# Substitutions in a nanobody designed against RelE

Target, the bacterial addiction module toxin RelE: MEVVYYFDNDLNLCPVKKYLELKDLNPDRKLRILAELDQKIEYVRQNDGRPMPPISEPLHNYSFFEIKTRKDRNIVIRVLYFRYKSQIVLLNAFEKPDNYNTTKEKKIIEKYYNLTNQYYNQFKLSPKNYEKYQ

Starting nanobody, numbered sequentially along the chain: EVQLVESGGGLVQPGRSLTLSCAASGFTFRRSLMGWYRQAPGKQRELVAAIYGILTYNADSVKGRFTISRDNAKNSIYLQMNSLRPEDTALYYCALILLDPDGSEYDDLYYWGQGTQVTVSS

Co-folded model of the target and the binder:
Amino acid sequence: MEVVYYFDNDLNLCPVKKYLELKDLNPDRKLRILAELDQKIEYVRQNDGRPMPPISEPLHNYSFFEIKTRKDRNIVIRVLYFRYKSQIVLLNAFEKPDNYNTTKEKKIIEKYYNLTNQYYNQFKLSPKNYEKYQ
Amino acid sequence: EVQLVESGGGLVQPGRSLTLSCAASGFTFRRSLMGWYRQAPGKQRELVAAIYGILTYNADSVKGRFTISRDNAKNSIYLQMNSLRPEDTALYYCALILLDPDGSEYDDLYYWGQGTQVTVSS
């Protein structure tokens, strides 16, 4: 089973690949986060792309799943993916704090999930739009 | 069973080079986070360098002098140590670093080799 990055033709980039540049982190922290994420993606790949709680979770209102990895004490990185034929397609990545209470914060998080759903639909319409993950 | 066997330590003069080797077995080597740690007398064990796939990290104290590498065919990692200084004198350990798979803030777990002594003196 192959792992790929969704490629967004409008932005001319892969959203997950771009996010994982993690330019705001020191190299040691970045290495650990990328290693942990790659290991979680491999577990999902070995499970035929099916969700593996707690490593990956289904999302109630969406047709994609999320992998979680901790960025720091209060922030968890979300990598959103789905299975398409024999591929695991990495759609989007963003940060989500453990605790978010304001209406503004909730709307920002909802925006990321809605954007991911948009990427999901666009990939299904044009499934050649990807780059190899590794 | 995880096994890590270090080799290549020794007594060398300042400014010289050594290559440490760590032969690994008992786990999936290709997708492992591994590193070199060192412990000088009276000090805590410290991370020197780490490797995952092509990604590497070097501690500031050894940056530009030490290079970590891996050979998947030999299930081995290496530490090339150039321009050695007396302060590099330590027992050097190969480590397999086990990250928490559920994303919680657990302490990492480690498997350690027995260590190989590096002594830098005139």

All structures and outcomes described here were computed from models of the interface, and none was measured.

## L99->F

Binder L99, in CDR3, rested against target R32, A35 and E36. With phenylalanine the design scored about the same, so the starting sequence remained the template for further substitutions. The ring met target E36, Q39, K40 and Y43, apparently trading one patch of the helix for a comparable one.

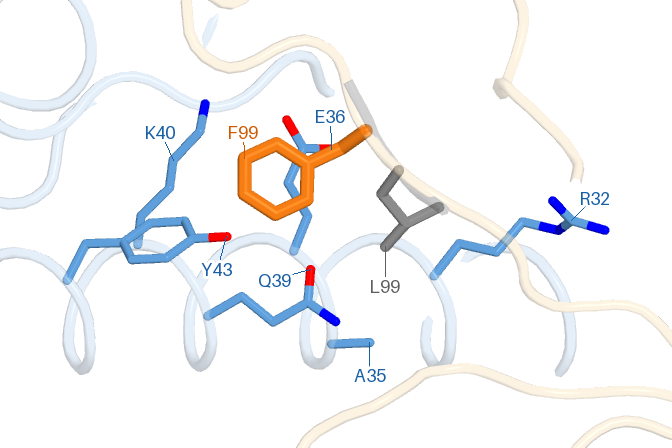
L99->F near target R32, A35, E36, Q39, K40 and Y43, with the old side chain gray, the new one orange and target residues blue. Dashes in these pictures mark polar contacts in a single prediction; the description keeps to bonds found in a majority of the models.

## A50->G

Binder A50, in CDR2, only grazed target L31. The glycine variant was far less likely to bind, by the model. No reliable pose emerged, and losing so slight a contact does not explain the drop; added backbone flexibility may have contributed.

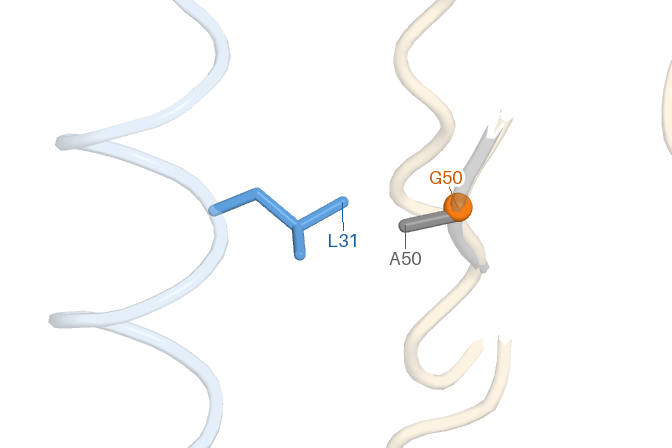
A50->G, laid onto the template's pose, beside target L31.

## R31->S

In CDR1, binder R31 formed salt bridges with target D38 and E42 and a backbone hydrogen bond to Q39. Serine underperformed severely in silico. The binder could not be placed with confidence, possibly because these acidic residues had lost their positive partner.

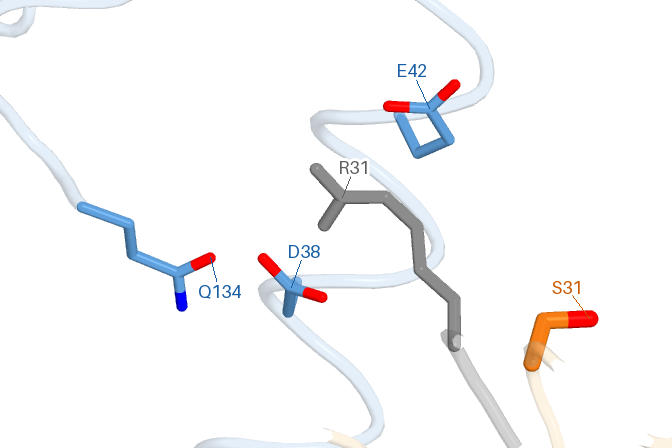
R31->S near target D38, E42 and Q134.

## G53->K + T56->I

In CDR2, binder G53 had no consistent target contact, and T56 brushed target L31. The variant was superior by the score and became the template. K53 formed a salt bridge with target D38, replacing the one from binder R31, while I56 made no stable contact. Binder Y37 also gained a hydrogen bond to target R32, and binder Y106 reached target R73. The lysine plausibly helped, but neither substitution was tested alone.

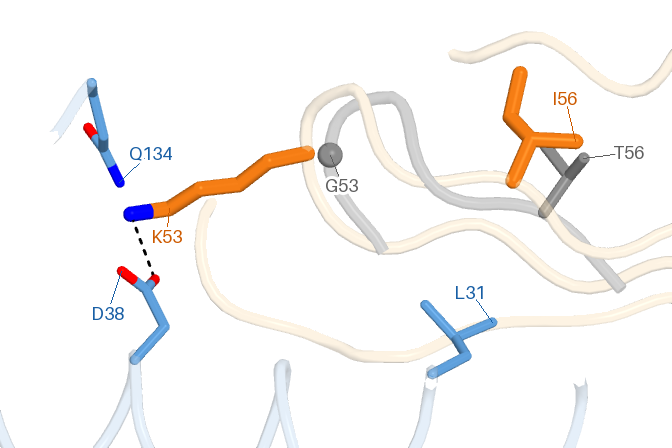
G53->K + T56->I near target L31, D38 and Q134.

## P101->L

Binder P101, in CDR3, lightly touched target K40 and I55. Leucine underperformed the template in silico. It packed against target K40, but that may not have compensated for losing proline's restraint on the loop.

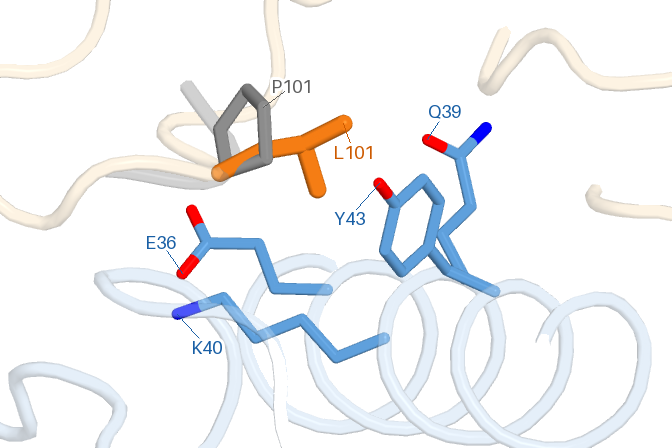
P101->L near target E36, Q39, K40 and Y43.

## R31->N

Binder R31 now lay against target E42 and retained its backbone hydrogen bond to Q39. Asparagine left the score essentially unchanged and was not adopted. The backbone bond survived, though the packing did not. With binder K53 pairing with target D38, arginine may have become dispensable, although asparagine might also simply suit this site better than serine.

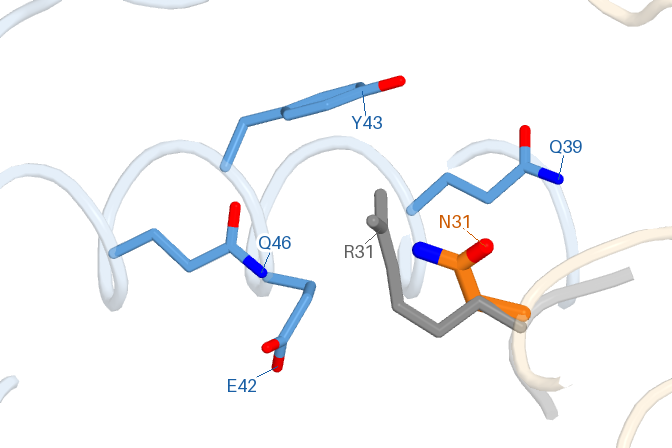
R31->N near target Q39, E42, Y43 and Q46.

## L33->I

Binder L33, in CDR1, packed against target L31. By the model, isoleucine made binding far less likely. I33 contacted target A35 instead, and binder L99 lost its own contact with that alanine. Branching next to the backbone probably fitted poorly against this helix.

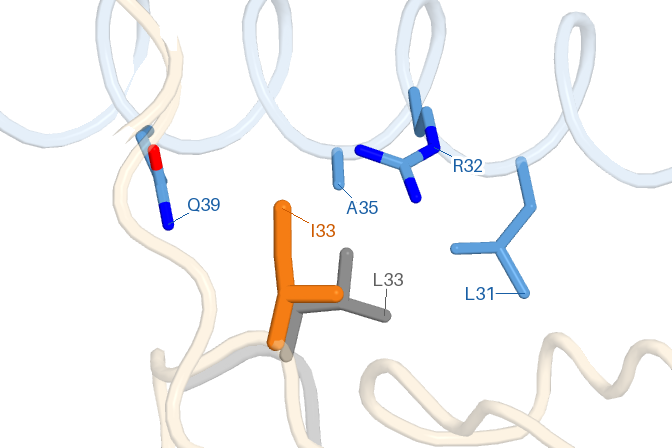
L33->I near target L31, R32, A35 and Q39.

## Y52->S + L55->V

In CDR2, binder Y52 covered target A35, D38 and Q39 and hydrogen-bonded to D38, while binder L55 lay on target L31 and L34. The pair was far inferior by the score. No dependable pose was found. Shortening both side chains likely removed too much packing surface, though their separate effects are unknown.

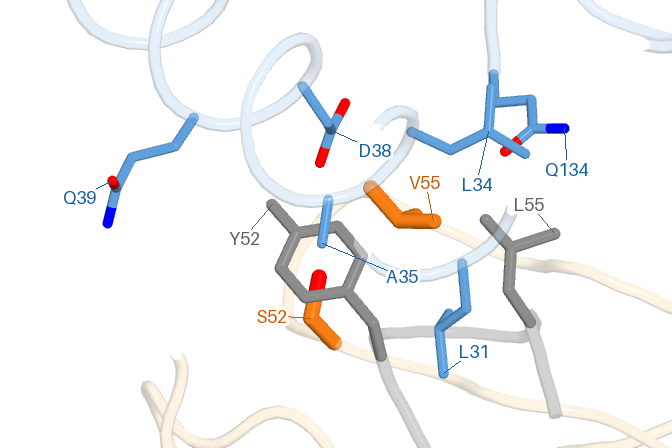
Y52->S + L55->V near target L31, L34, A35, D38 and Q39.

## E105->S

Binder E105, in CDR3, formed a salt bridge with target R29 and leaned on R70. Serine outperformed it in silico and was carried forward. S105 scarcely reached target R70, but neighboring contacts rearranged: binder D100 gained a backbone hydrogen bond to target E36, binder L33 exchanged target L31 for R32, and binder L99 exchanged target A35 for K40. The benefit may have come from this resettling.

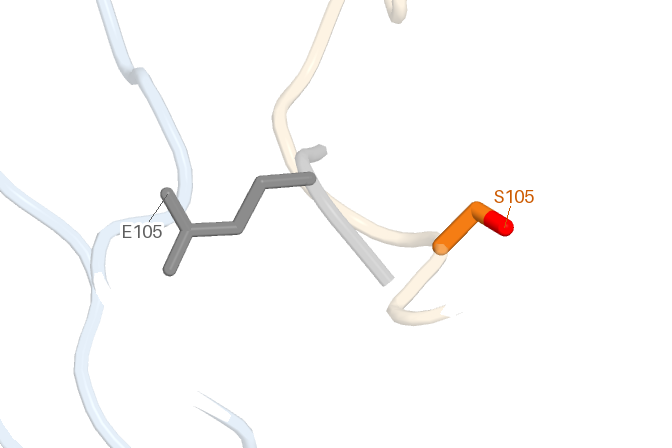
E105->S, with the earlier binder laid onto the new pose and no target residue near enough to draw.

## Y57->S

Binder Y57, in CDR2, sat against target P27 and D28. The serine variant was about as likely to bind, by the model, and the template kept tyrosine. S57 hydrogen-bonded to the backbone of target D28 and touched L31, perhaps offsetting the loss of the ring.

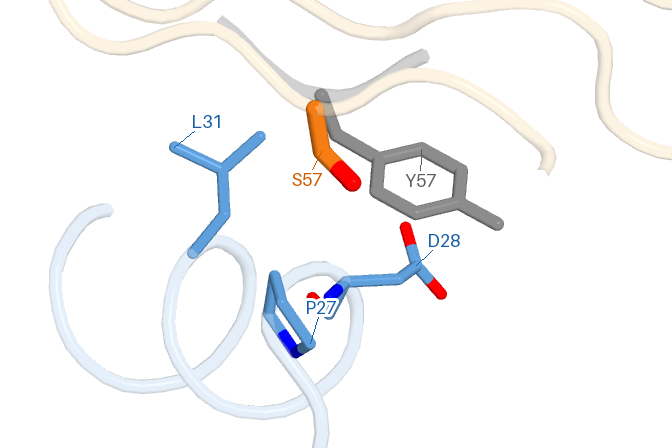
Y57->S near target P27, D28 and L31.

## T28->D + P101->L

Binder T28, in CDR1, had no lasting target contact; binder P101 now made a backbone hydrogen bond to target K40 and packed against P54. The variant proved inferior by the score. The new aspartate stayed unengaged. L101 met target K40 and Y43, but its backbone bond was gone, as were those from binder D100 to target E36 and K40. Given its earlier result, leucine was the likelier cause.

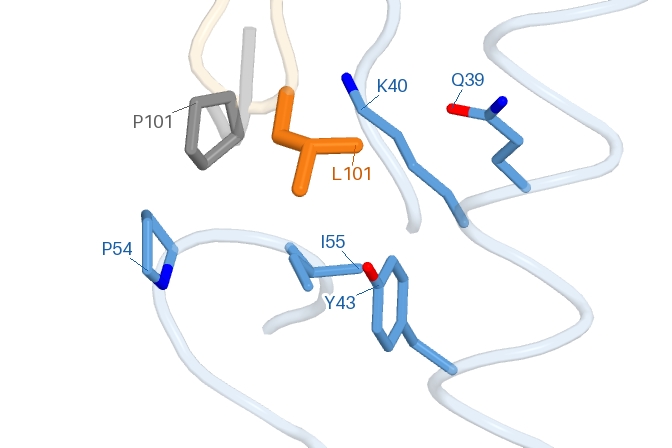
P101->L near target Q39, K40, Y43, P54 and I55.

## R30->S

Binder R30, in CDR1, made no persistent contact with the target. The substitution made no appreciable difference in silico and was not retained. Serine was equally unengaged, consistent with a position contributing little to the interface.

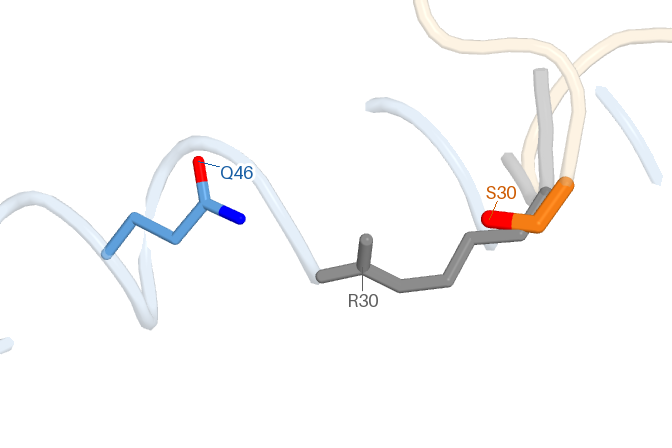
R30->S near target Q46.

## P101->V

Valine replaced binder P101, which touched target P54 and bonded through its backbone to K40. The model rated this variant less likely to bind. V101 kept that bond and packed against target K40, but left P54, and binder D100 lost its bond to target E36. As with leucine, the loop probably missed proline's rigidity.

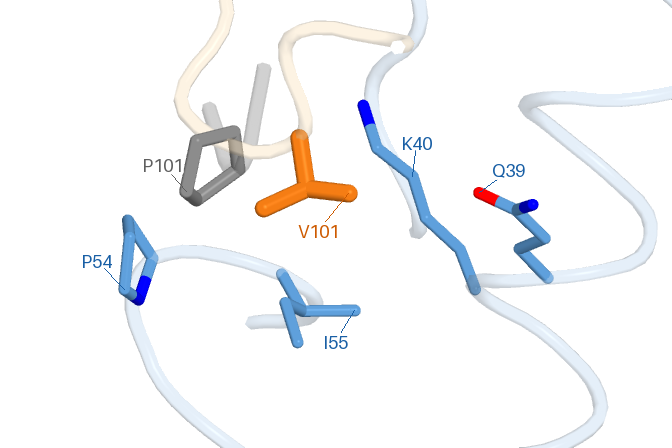
P101->V near target Q39, K40, P54 and I55.

## Y57->N + Y106->Q

Binder Y57 contacted target P27 and D28, and binder Y106, in CDR3, lay across target R70, D72 and R73. Together, the substitutions underperformed in silico. N57 preserved both contacts, whereas Q106 held none. Since position 57 had tolerated serine, losing the Y106 ring against the arginines seems the likelier cause, although it was not isolated.

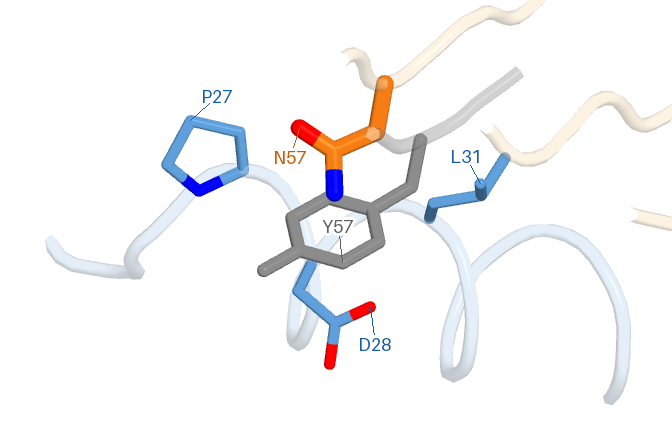
Y57->N near target P27, D28 and L31.

## Y52->L + D108->Q

Binder Y52 spanned target A35, D38 and Q39, with a hydrogen bond to D38, and binder D108, in CDR3, formed a salt bridge with target R32. By the score, this variant was greatly inferior. The pose shifted, leaving L52 on target A35 alone and Q108 against target R32 without a charge pair. The salt bridge from binder K53 and the hydrogen bond from binder Y37 also disappeared. Either substitution could have loosened these polar anchors.

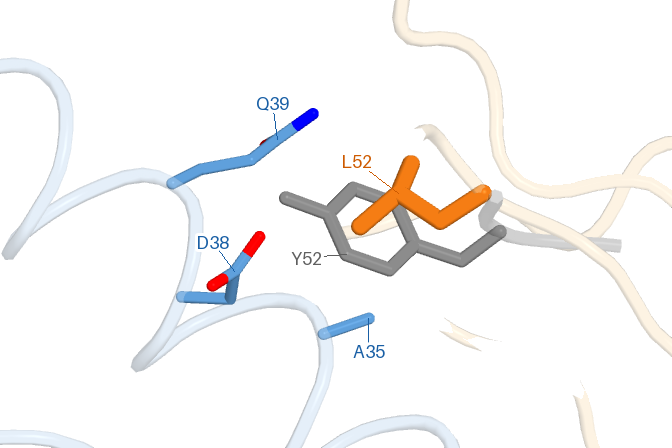
Y52->L near target A35, D38 and Q39.

## G103->V

Binder G103, in CDR3, made a backbone hydrogen bond to target R70. With valine the design was more likely to bind, by the model, and the substitution was kept. V103 packed against target strand residues K68, T69, R70 and V76, while binder D102 reached target P54 and binder L33 regained target L31. Valine probably covered surface that glycine had left open.

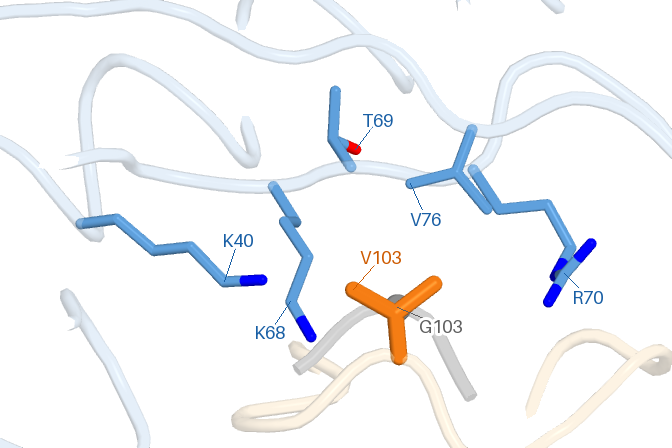
G103->V near target K40, K68, T69, R70 and V76.

## G53->K + T56->I + G103->V + E105->S

The best design combined these substitutions and far outperformed the starting nanobody in silico, with a confidently predicted interface.

Final sequence: EVQLVESGGGLVQPGRSLTLSCAASGFTFRRSLMGWYRQAPGKQRELVAAIYKILIYNADSVKGRFTISRDNAKNSIYLQMNSLRPEDTALYYCALILLDPDVSSYDDLYYWGQGTQVTVSS

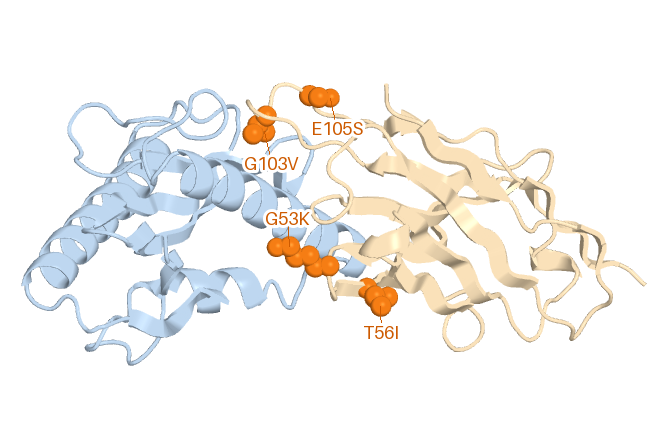
The final complex, with the target pale blue, the binder pale orange and side chains that differ from the start as orange spheres.

The predictions favor hydrophobic and aromatic cover along the target helix from L31 to K40, supplied by binder L33, Y52, L55 and L99. Complementary polar groups accompany it: binder K53 pairs with target D38, binder D108 pairs with target R29 and R32, and binder Y37 and Y110 hydrogen-bond to target R32. In CDR3, they favor proline at 101, a compact hydrophobic residue at 103 against the target strands, serine over glutamate at 105, and probably an aromatic ring at 106 beside target R70 and R73.

Binder positions 30 and 57 tolerated serine, 99 accepted phenylalanine, and 31 accepted asparagine with K53 present. The predictions argue against isoleucine at 33, glycine at 50 and aliphatic replacements for P101, and, less directly, against shrinking Y52 or leaving target D38 without a positive partner.